Antibody Fv swaps against a bacterial type III restriction enzyme

The target was a bacterial type III restriction enzyme, or possibly one domain of it.

Target sequence: MDGFEQRVIALIANLDNVKFWHRNLERGKGFYINGFINHYPDFIVVLNTGHILLIETKGDHLDGSDSEKKILLGQTWANKAGDKYRYYMVFDQKHVDNAYTLPDLLNQIKQFSV

Starting heavy chain (HC) and light chain (LC): VH: EVQLVESGGGLVQPGGSLRLSCAASGFTFSDRFMSWVRQAPGKGLEWVSVIDSDGDSYYADSVKGRFTISRHNSKNTLYLQMNSLRAEDTAVYYCARGVLSFSVWGQGTTVTVSS VL: DIVMTQSPSFLSASVGDRVTITCRASQGIYNKLAWYQQKPGKAPKLLIYAANTLQSGVPSRFSGSGSGTEFTLTISSLQPEDFATYYCQQNYDFPALTFGQGTKLEIK

Backbone model:
């Protein structure tokens, strides 16, 4: 687990409204989103409200052609899965279309309430 | 500087064809979804079509079967081939970067379909 | 398709006023809503995405709120350069993206 991934989950796990989290395993027993690609988000986060967040982390220098495809696939999956599901792609400081910076993501998660 | 510049608009008769181009600069064009969005005179915005980085495309129902979006990644150019044009296709056509929201827009090219 | 309905269609306000524009979706769209500003003769400019996230470079006097079916765009202290038409747009129902009909804001 790299330093950014560790920082993301450390900050998320310390939020008051997080019930638990789990690192997602690649292929085999991990959760994946099947579409025009197979996508394994890095973390699964469950909130006290019952919301389930799929979190994909990206280093700021790793914004390539697959980011938009993953966002579209993840958002489409979450929309069809139901009201409790959310998909987020997070970058450290870089503003990427339809993704979040880490501070913005933390603010989004804090806004979930019963 | 990120720029999108549309060209190829003009006056055309109903049933005619027209091809729009959009020249992109200042970003890695081959990595991005690209869209066409149009605006009829005095009206609001209407999404038309999008093409992904691999060339897979999606269309609004109003243009399906008549319009074809395409791209040439080595030329940084997006295209819209418009066939079987109708009066209701009259609009300013914008090239836009993105798929879900549109962070960069060109200045538009005007298409007029009339007798 | 998801119908986006804006109100009011037309708004006139003075410099310094707090202005609120409303957008309603015909079904729940979570926070999958963007706001655009379009000045006469110009292309639209993205202001807000995900209902409340400010696009880079957009002044902090703009803010968005809402979820589900009701959304608002607020300008906390209206400036002369804010004269424009404002559009909301849903991106919940890909590929059938739809825009509101627009709200024209005039500055007195």
């Amino acid at each position: 687990m790299d330093g950014f991934e560790q920082r993301v989950i450390a900050l998320i796990a310390n939020l008051d409204n997080v019930k638990f989290w789990h690192r997602n395993l690649e292929r085999g027993k991990g959760f994946y989103i099947n579409g025009f690609i197979n996508h394994y988000p890095d973390f699964i986060v469950v909130l006290n409200t019952g919301h389930i967040l799929l979190i994909e982390t990206k280093g700021d220098h790793l914004d390539g052609s697959d980011s938009e495809k993953k966002i579209l696939l993840g958002q489409t999956w979450a929309n069809k899965a139901g009201d409790k599901y959310r998909y987020y792609m997070v970058f450290d400081q870089k503003h990427v279309d339809n993704a979040y910076t880490l501070p913005d993501l933390l603010n989004q998660i804090k806004q979930f309430s019963v | 500087e990120v720029q999108l510049v549309e060209s190829g608009g003009g006056l055309v008769q109903p049933g005619g064809s027209l091809r729009l181009s959009c020249a992109a600069s200042g970003f890695t064009f081959s990595d991005r979804f690209m869209s066409w969005v149009r605006q009829a005179p005095g009206k609001g915005l209407e999404w038309v079509s999008v093409i992904d980085s691999d060339g897979d495309s999606y269309y609004a129902d109003s243009v399906k079967g008549r319009f074809t979006i395409s791209r040439h990644n080595s030329k940084n150019t997006l295209y819209l081939q418009m066939n079987s044009l109708r009066a209701e296709d009259t609009a300013v056509y914008y090239c836009a970067r993105g798929v879900l929201s549109f962070s960069v827009w060109g200045q538009g090219t005007t298409v007029t379909v009339s007798s | 398709d998801i119908v986006m309905t804006q109100s009011p269609s037309f708004l006139s306000a003075s410099v310094g006023d707090r202005v609120t524009i409303t957008c309603r979706a015909s079904q729940g769209i979570y926070n999958k809503l963007a706001w655009y500003q379009q000045k006469p003769g110009k292309a639209p400019k993205l202001l807000i995405y995900a209902a409340n996230t400010l696009q880079s470079g957009v002044p902090s006097r703009f803010s968005g709120s809402g979820s589900g079916t009701e959304f608002t765009l607020t300008i906390s202290s209206l400036q002369p350069e804010d004269f424009a038409t404002y559009y909301c747009q849903q991106n919940y129902d890909f590929p059938a993206l739809t825009f509101g009909q627009g709200t024209k804001l005039e500055i007195k």

The site ran along the target's helix bearing Glu68, Lys69, Leu72, Gln75 and Asn79, through the turn at Gly82 and Asp83, and across the His95–Tyr100 loop to the helix bearing Gln108 and Gln111. Numbering is sequential along each chain, rather than by an antibody scheme. All structures and binding outcomes here were computed, not measured. Each variant was built on the best design so far, called the reference, and compared with it.

Variant 1. We began with LC Tyr92Thr in CDR-L3, where the tyrosine lay against target Asn79 and hydrogen-bonded with it. The swap made the binder less sticky in the prediction. Threonine still reached Asn79 but lost the bond to its backbone, while LC Tyr30 and Asn91 also lost hydrogen bonds. The larger side chain may have helped position these neighbors.

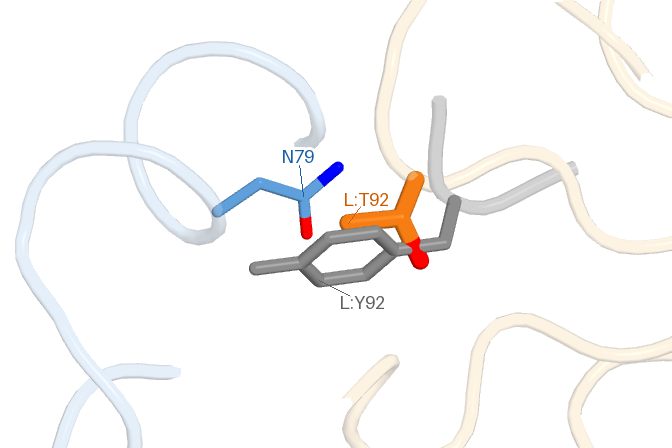
LC Tyr92Thr beside target Asn79, with the old side chain gray, the new one orange and the target blue. The close-ups each come from a single predicted structure, whose polar contacts are dashed; some don't hold up in repeat predictions, and the text doesn't count them.

Variant 2. LC Lys32Asn replaced a CDR-L1 lysine that rested on target Gln75. The predicted verdict was improved binding, and this became the reference. Asparagine kept that contact and hydrogen-bonded to target Gln75 and Asn79. An amide can both donate and accept hydrogen bonds, which probably suited these amide partners.

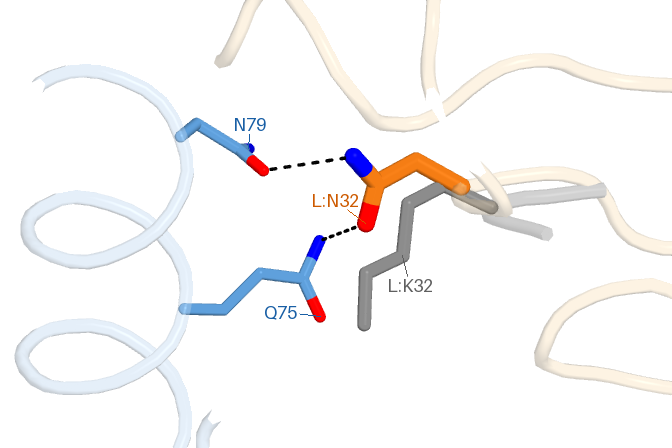
LC Lys32Asn with target Gln75 and Asn79.

Variant 3. Next door, LC Asn31Arg changed a residue that only grazed target Gln108. Modelled binding was weaker than that of the reference. Arginine merely brushed target Gln108 and Phe112, so in this setting it apparently added bulk and charge without a firm partner.

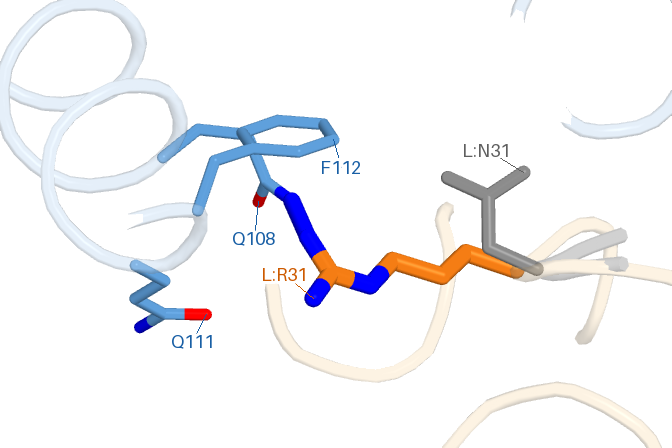
LC Asn31Arg with target Gln108, Gln111 and Phe112.

Variant 4. LC Tyr49Leu altered a framework tyrosine that lay on target Asn98 and Ala99 and bonded to the Ala99 backbone. The change left predicted affinity about the same, so the reference stood. Leucine leaned on target Asp97 instead. HC Arg97 lost its salt bridge to that aspartate, while LC Asn31 gained a bond to target Tyr100, and the gains may have offset the losses.

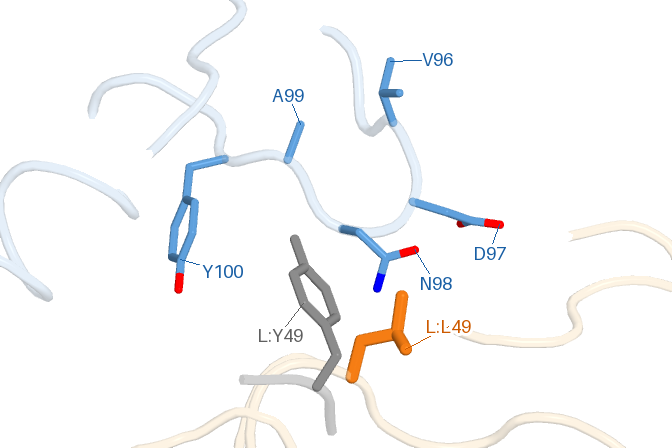
LC Tyr49Leu with target Val96 through Tyr100.

Variant 5. HC Leu100Phe + LC Tyr92Phe changed both CDR3 loops, where the leucine touched target Leu72 and the tyrosine touched target Asn79. Binding was expected to fall sharply. HC Phe100 spread over target Ile71, Leu72, Gln75 and Asn98, and LC Phe92 stayed on Asn79, but LC Asn32 and Tyr49 lost packing. Crowding was plausible, though neither swap could be blamed alone.

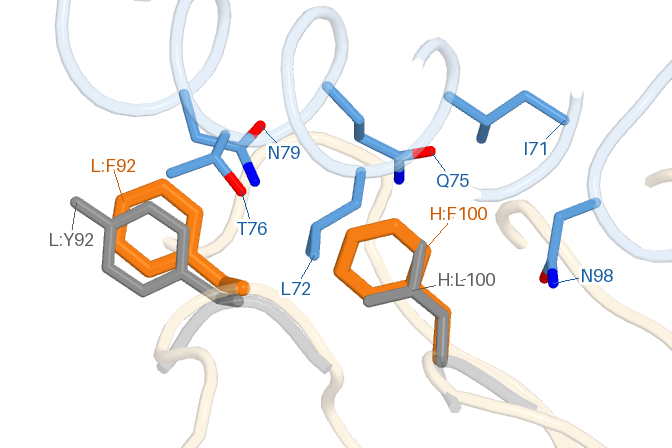
HC Leu100Phe + LC Tyr92Phe with target Ile71, Leu72, Gln75, Thr76, Asn79 and Asn98.

Variant 6. HC Ser53Asn enlarged a CDR-H2 serine that skimmed target Ser65 and Lys69. The modelled binder came out about as sticky as before, and the swap was not kept. Asparagine hydrogen-bonded to the Ser65 backbone, perhaps gaining little because water could serve equally well there.

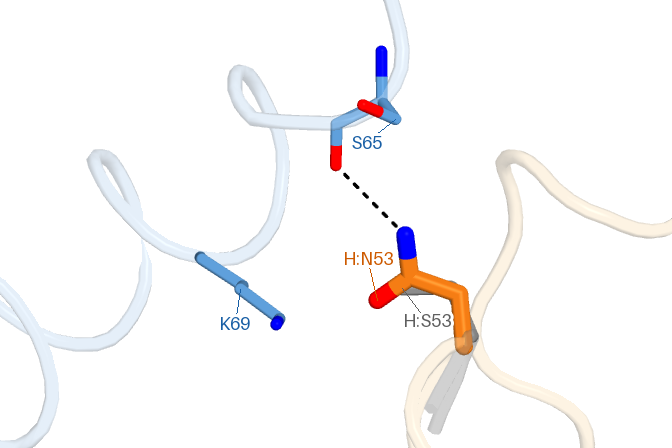
HC Ser53Asn with target Ser65 and Lys69.

Variant 7. HC Asp31His replaced a CDR-H1 aspartate that sat against target Gly64 and Ser65. The computed verdict was essentially unchanged binding, and the reference stayed. Histidine touched the same residues, suggesting that this contact did not depend on a negative charge.

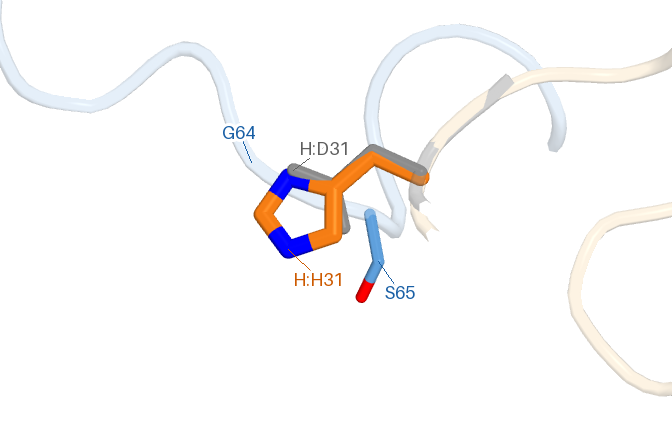
HC Asp31His with target Gly64 and Ser65.

Variant 8. HC Ser53Leu returned to the serine at the edge of target Ser65 and Lys69. Predicted binding was far weaker than that of the reference. Leucine pressed on Lys69, and LC Asn32 and Tyr49 lost some packing. Since similarly sized asparagine had been tolerated, the likely trouble was a greasy group in polar surroundings.

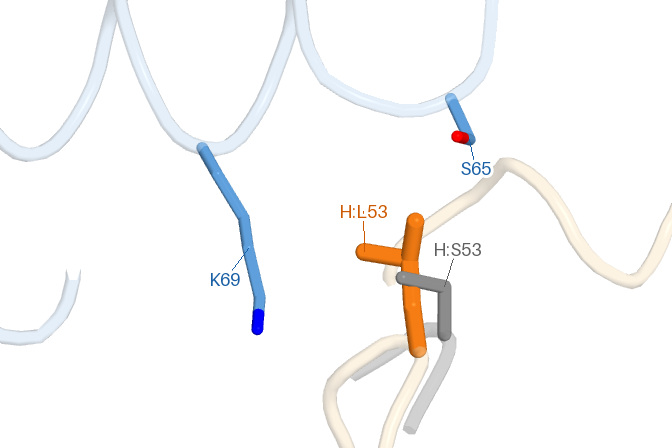
HC Ser53Leu with target Ser65 and Lys69.

Variant 9. HC Arg32Leu exchanged the CDR-H1 arginine that formed salt bridges with target Glu68 and Asp97. The change greatly decreased predicted affinity. The binder could no longer be placed reliably, so its new contacts were unknown. Presumably these acidic residues needed a long, positively charged partner.

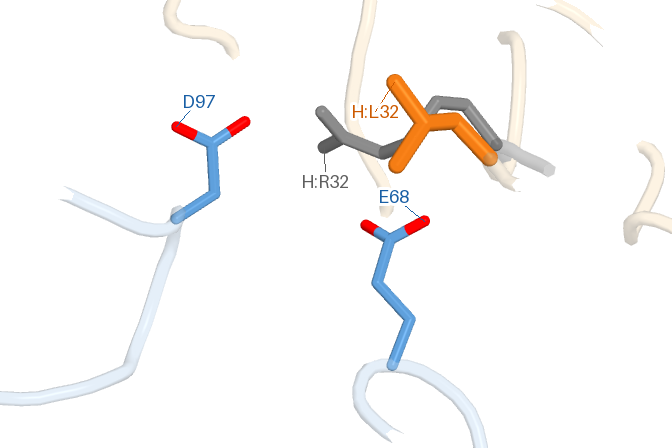
HC Arg32Leu with target Glu68 and Asp97.

Variant 10. HC Leu100Thr revisited the CDR-H3 leucine resting on target Leu72. Binding was expected to drop steeply relative to the reference. Threonine made only glancing contact with target Leu72, Gln75 and Asn98. Shorter and more polar, it probably left this hydrophobic spot poorly covered.

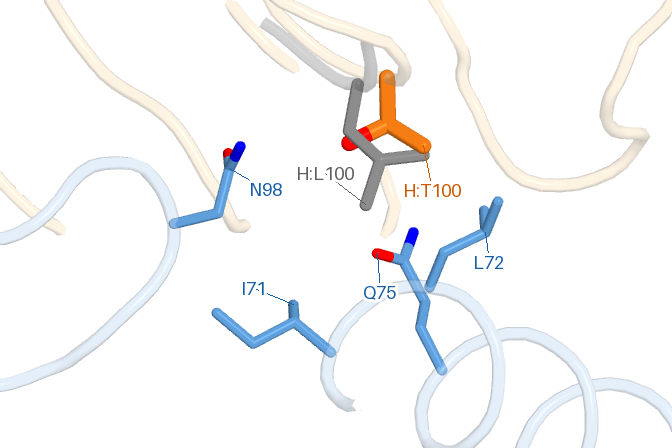
HC Leu100Thr with target Ile71, Leu72, Gln75 and Asn98.

Variant 11. HC Ser103Lys replaced a CDR-H3 serine hydrogen-bonded to target Asp97. The swap left the modelled binder less sticky. Lysine lay against Asp97 with neither that bond nor a salt bridge, and LC Asn32 and Tyr49 lost packing. Opposite charge apparently could not make up for a poor fit.

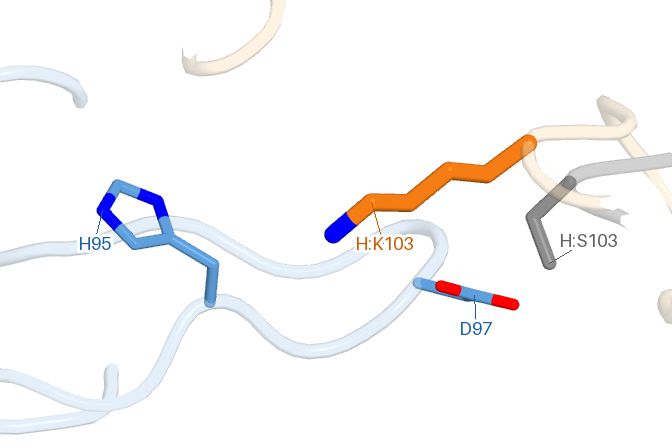
HC Ser103Lys with target His95 and Asp97.

Variant 12. HC Phe33Pro changed a CDR-H1 residue that covered target Glu68, Lys69 and Leu72 and bonded to Glu68 through its own backbone. The predicted verdict was greatly reduced binding. No trustworthy arrangement of the complex emerged. Proline lacks both the aromatic ring and a backbone NH, and either loss could have mattered.

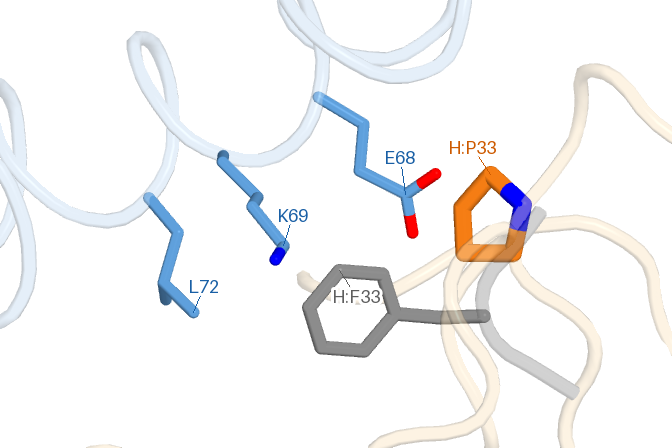
HC Phe33Pro with target Glu68, Lys69 and Leu72.

Variant 13. LC Tyr30Phe removed the hydroxyl from a CDR-L1 tyrosine that touched target Asn79, Gly82 and Asp83 and bonded to the Asp83 backbone. Computed binding was on par with the reference, which was retained. Phenylalanine kept the packing without the bond, so the hydroxyl seemed to contribute little.

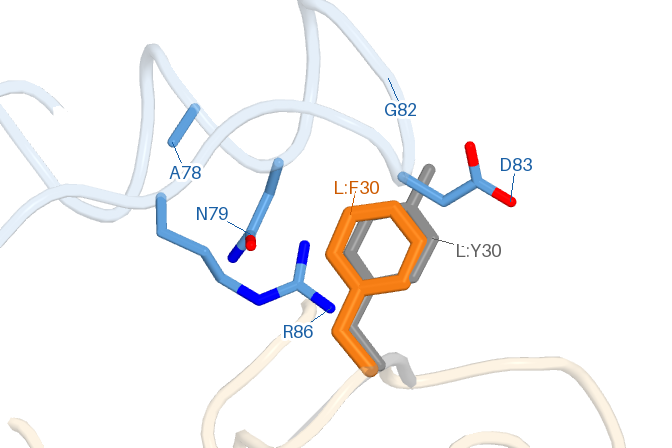
LC Tyr30Phe with target Ala78, Asn79, Gly82, Asp83 and Arg86.

Variant 14. HC Arg32Ser + LC Tyr49Val replaced the arginine bridging target Glu68 and Asp97 and the tyrosine on target Asn98 and Ala99. Together they sharply lowered predicted affinity. The binder's position became uncertain. The earlier single swaps made loss of the arginine the likelier cause, but neither serine nor valine was tested alone.

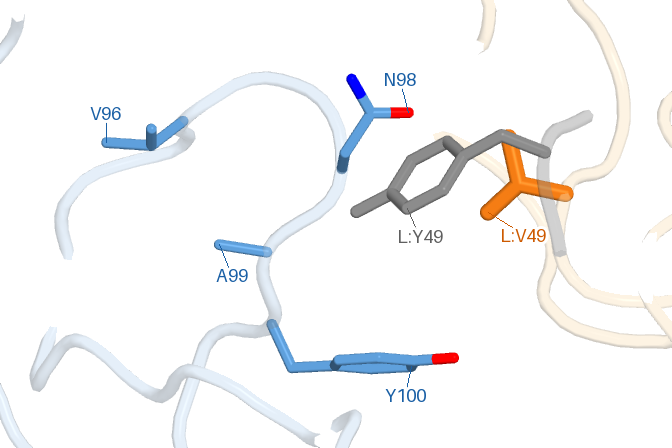
LC Tyr49Val with target Val96, Asn98, Ala99 and Tyr100.

Variant 15. HC Phe33His + LC Ser56Asp changed the ring over target Glu68, Lys69 and Leu72, and a CDR-L2 serine touching target His95. Binding was expected to decrease greatly. Again, the complex could not be modelled with confidence. Histidine may have been too polar to cover Leu72, though the added aspartate could also have been responsible.

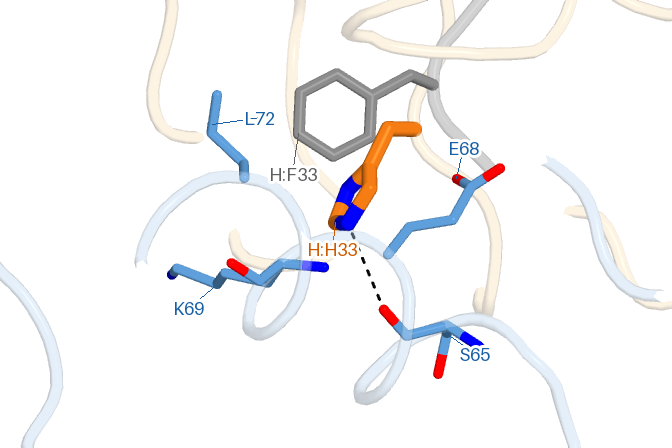
HC Phe33His with target Ser65, Glu68, Lys69 and Leu72.

Variant 16. LC Asn52Ile replaced a CDR-L2 asparagine hydrogen-bonded to target Gln111. The swap made the binder stickier in the prediction and joined LC Lys32Asn in the reference. Isoleucine settled against target Asn107, Gln108 and Gln111, while LC Asn31 gained a bond to Gln108 and LC Tyr49 reached target Tyr100. Even polar side chains have carbon stems, and covering these probably outweighed the lost hydrogen bond.

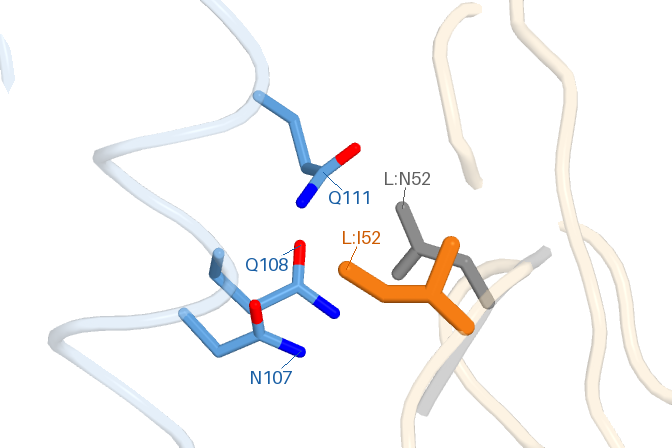
LC Asn52Ile with target Asn107, Gln108 and Gln111.

Variant 17. LC Tyr30Lys + LC Asn31Arg changed adjacent CDR-L1 residues. The tyrosine had touched target Asn79, Gly82, Asp83 and Arg86, bonding to the Gly82 and Asp83 backbones, and the asparagine had bonded to target Gln108. The predicted verdict was improved binding, and both swaps were kept. Lysine hydrogen-bonded to target Asn79 and the backbones of Ala78, Gly82 and Tyr85, despite the like charge of Arg86 nearby. Arginine bonded to target Gln108 and the backbones of Gln108 and Gln111, and lay against Gln111 and Phe112. Both probably suited the carbonyl oxygens exposed near helix ends. Yet arginine alone had fared worse before LC Ile52 was present, so neither swap could claim the credit.

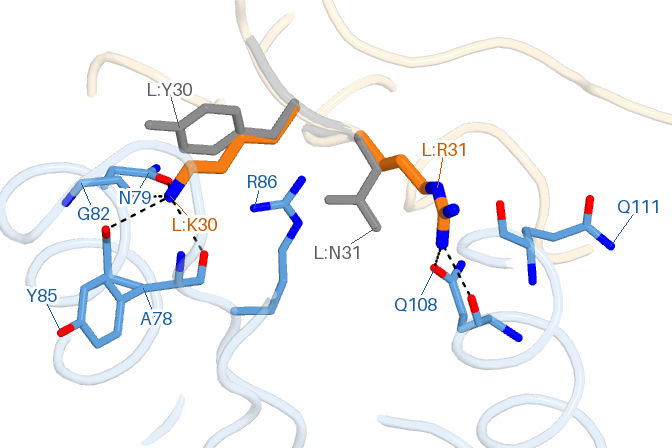
LC Tyr30Lys + LC Asn31Arg with target Ala78, Asn79, Gly82, Tyr85, Arg86, Gln108 and Gln111.

The best design overall carried LC Tyr30Lys + Asn31Arg + Lys32Asn + Asn52Ile, with the HC unchanged. Its interface was modelled with confidence, and its predicted binding was far better than at the start.

Final sequences: VH: EVQLVESGGGLVQPGGSLRLSCAASGFTFSDRFMSWVRQAPGKGLEWVSVIDSDGDSYYADSVKGRFTISRHNSKNTLYLQMNSLRAEDTAVYYCARGVLSFSVWGQGTTVTVSS VL: DIVMTQSPSFLSASVGDRVTITCRASQGIKRNLAWYQQKPGKAPKLLIYAAITLQSGVPSRFSGSGSGTEFTLTISSLQPEDFATYYCQQNYDFPALTFGQGTKLEIK

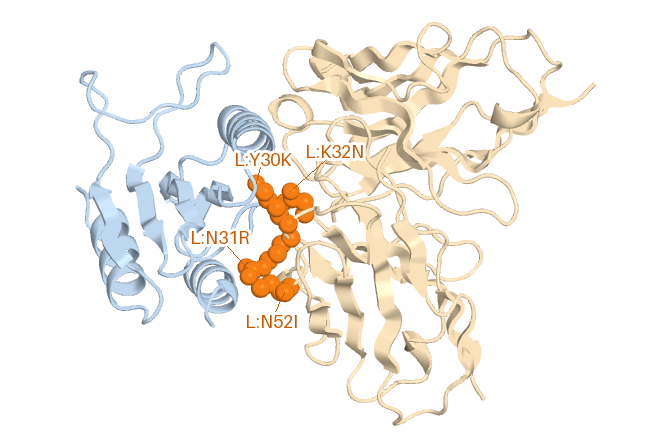
The whole final complex, with the target pale blue, the binder pale orange and side chains that differ from the start as orange spheres.

So what did this target want? On the HC, the predictions favored keeping positively charged Arg32 between target Glu68 and Asp97, hydrophobic Phe33 and Leu100 over target Leu72, and small, polar Ser103 at target Asp97. On the LC, they favored an amide at 32 for target Gln75 and Asn79, tyrosine over threonine at 92, and hydrophobic isoleucine at 52 against target Gln108 and Gln111. With that isoleucine present, they also favored long, positive hydrogen-bond donors at LC 30 and 31 together, reaching the target's backbone.

The predictions argued against removing the HC Arg32 charge, putting proline at HC 33, shrinking HC Leu100, placing leucine at HC 53, or adding a charge that found no firm partner. Extra contacts alone did not ensure better predicted binding.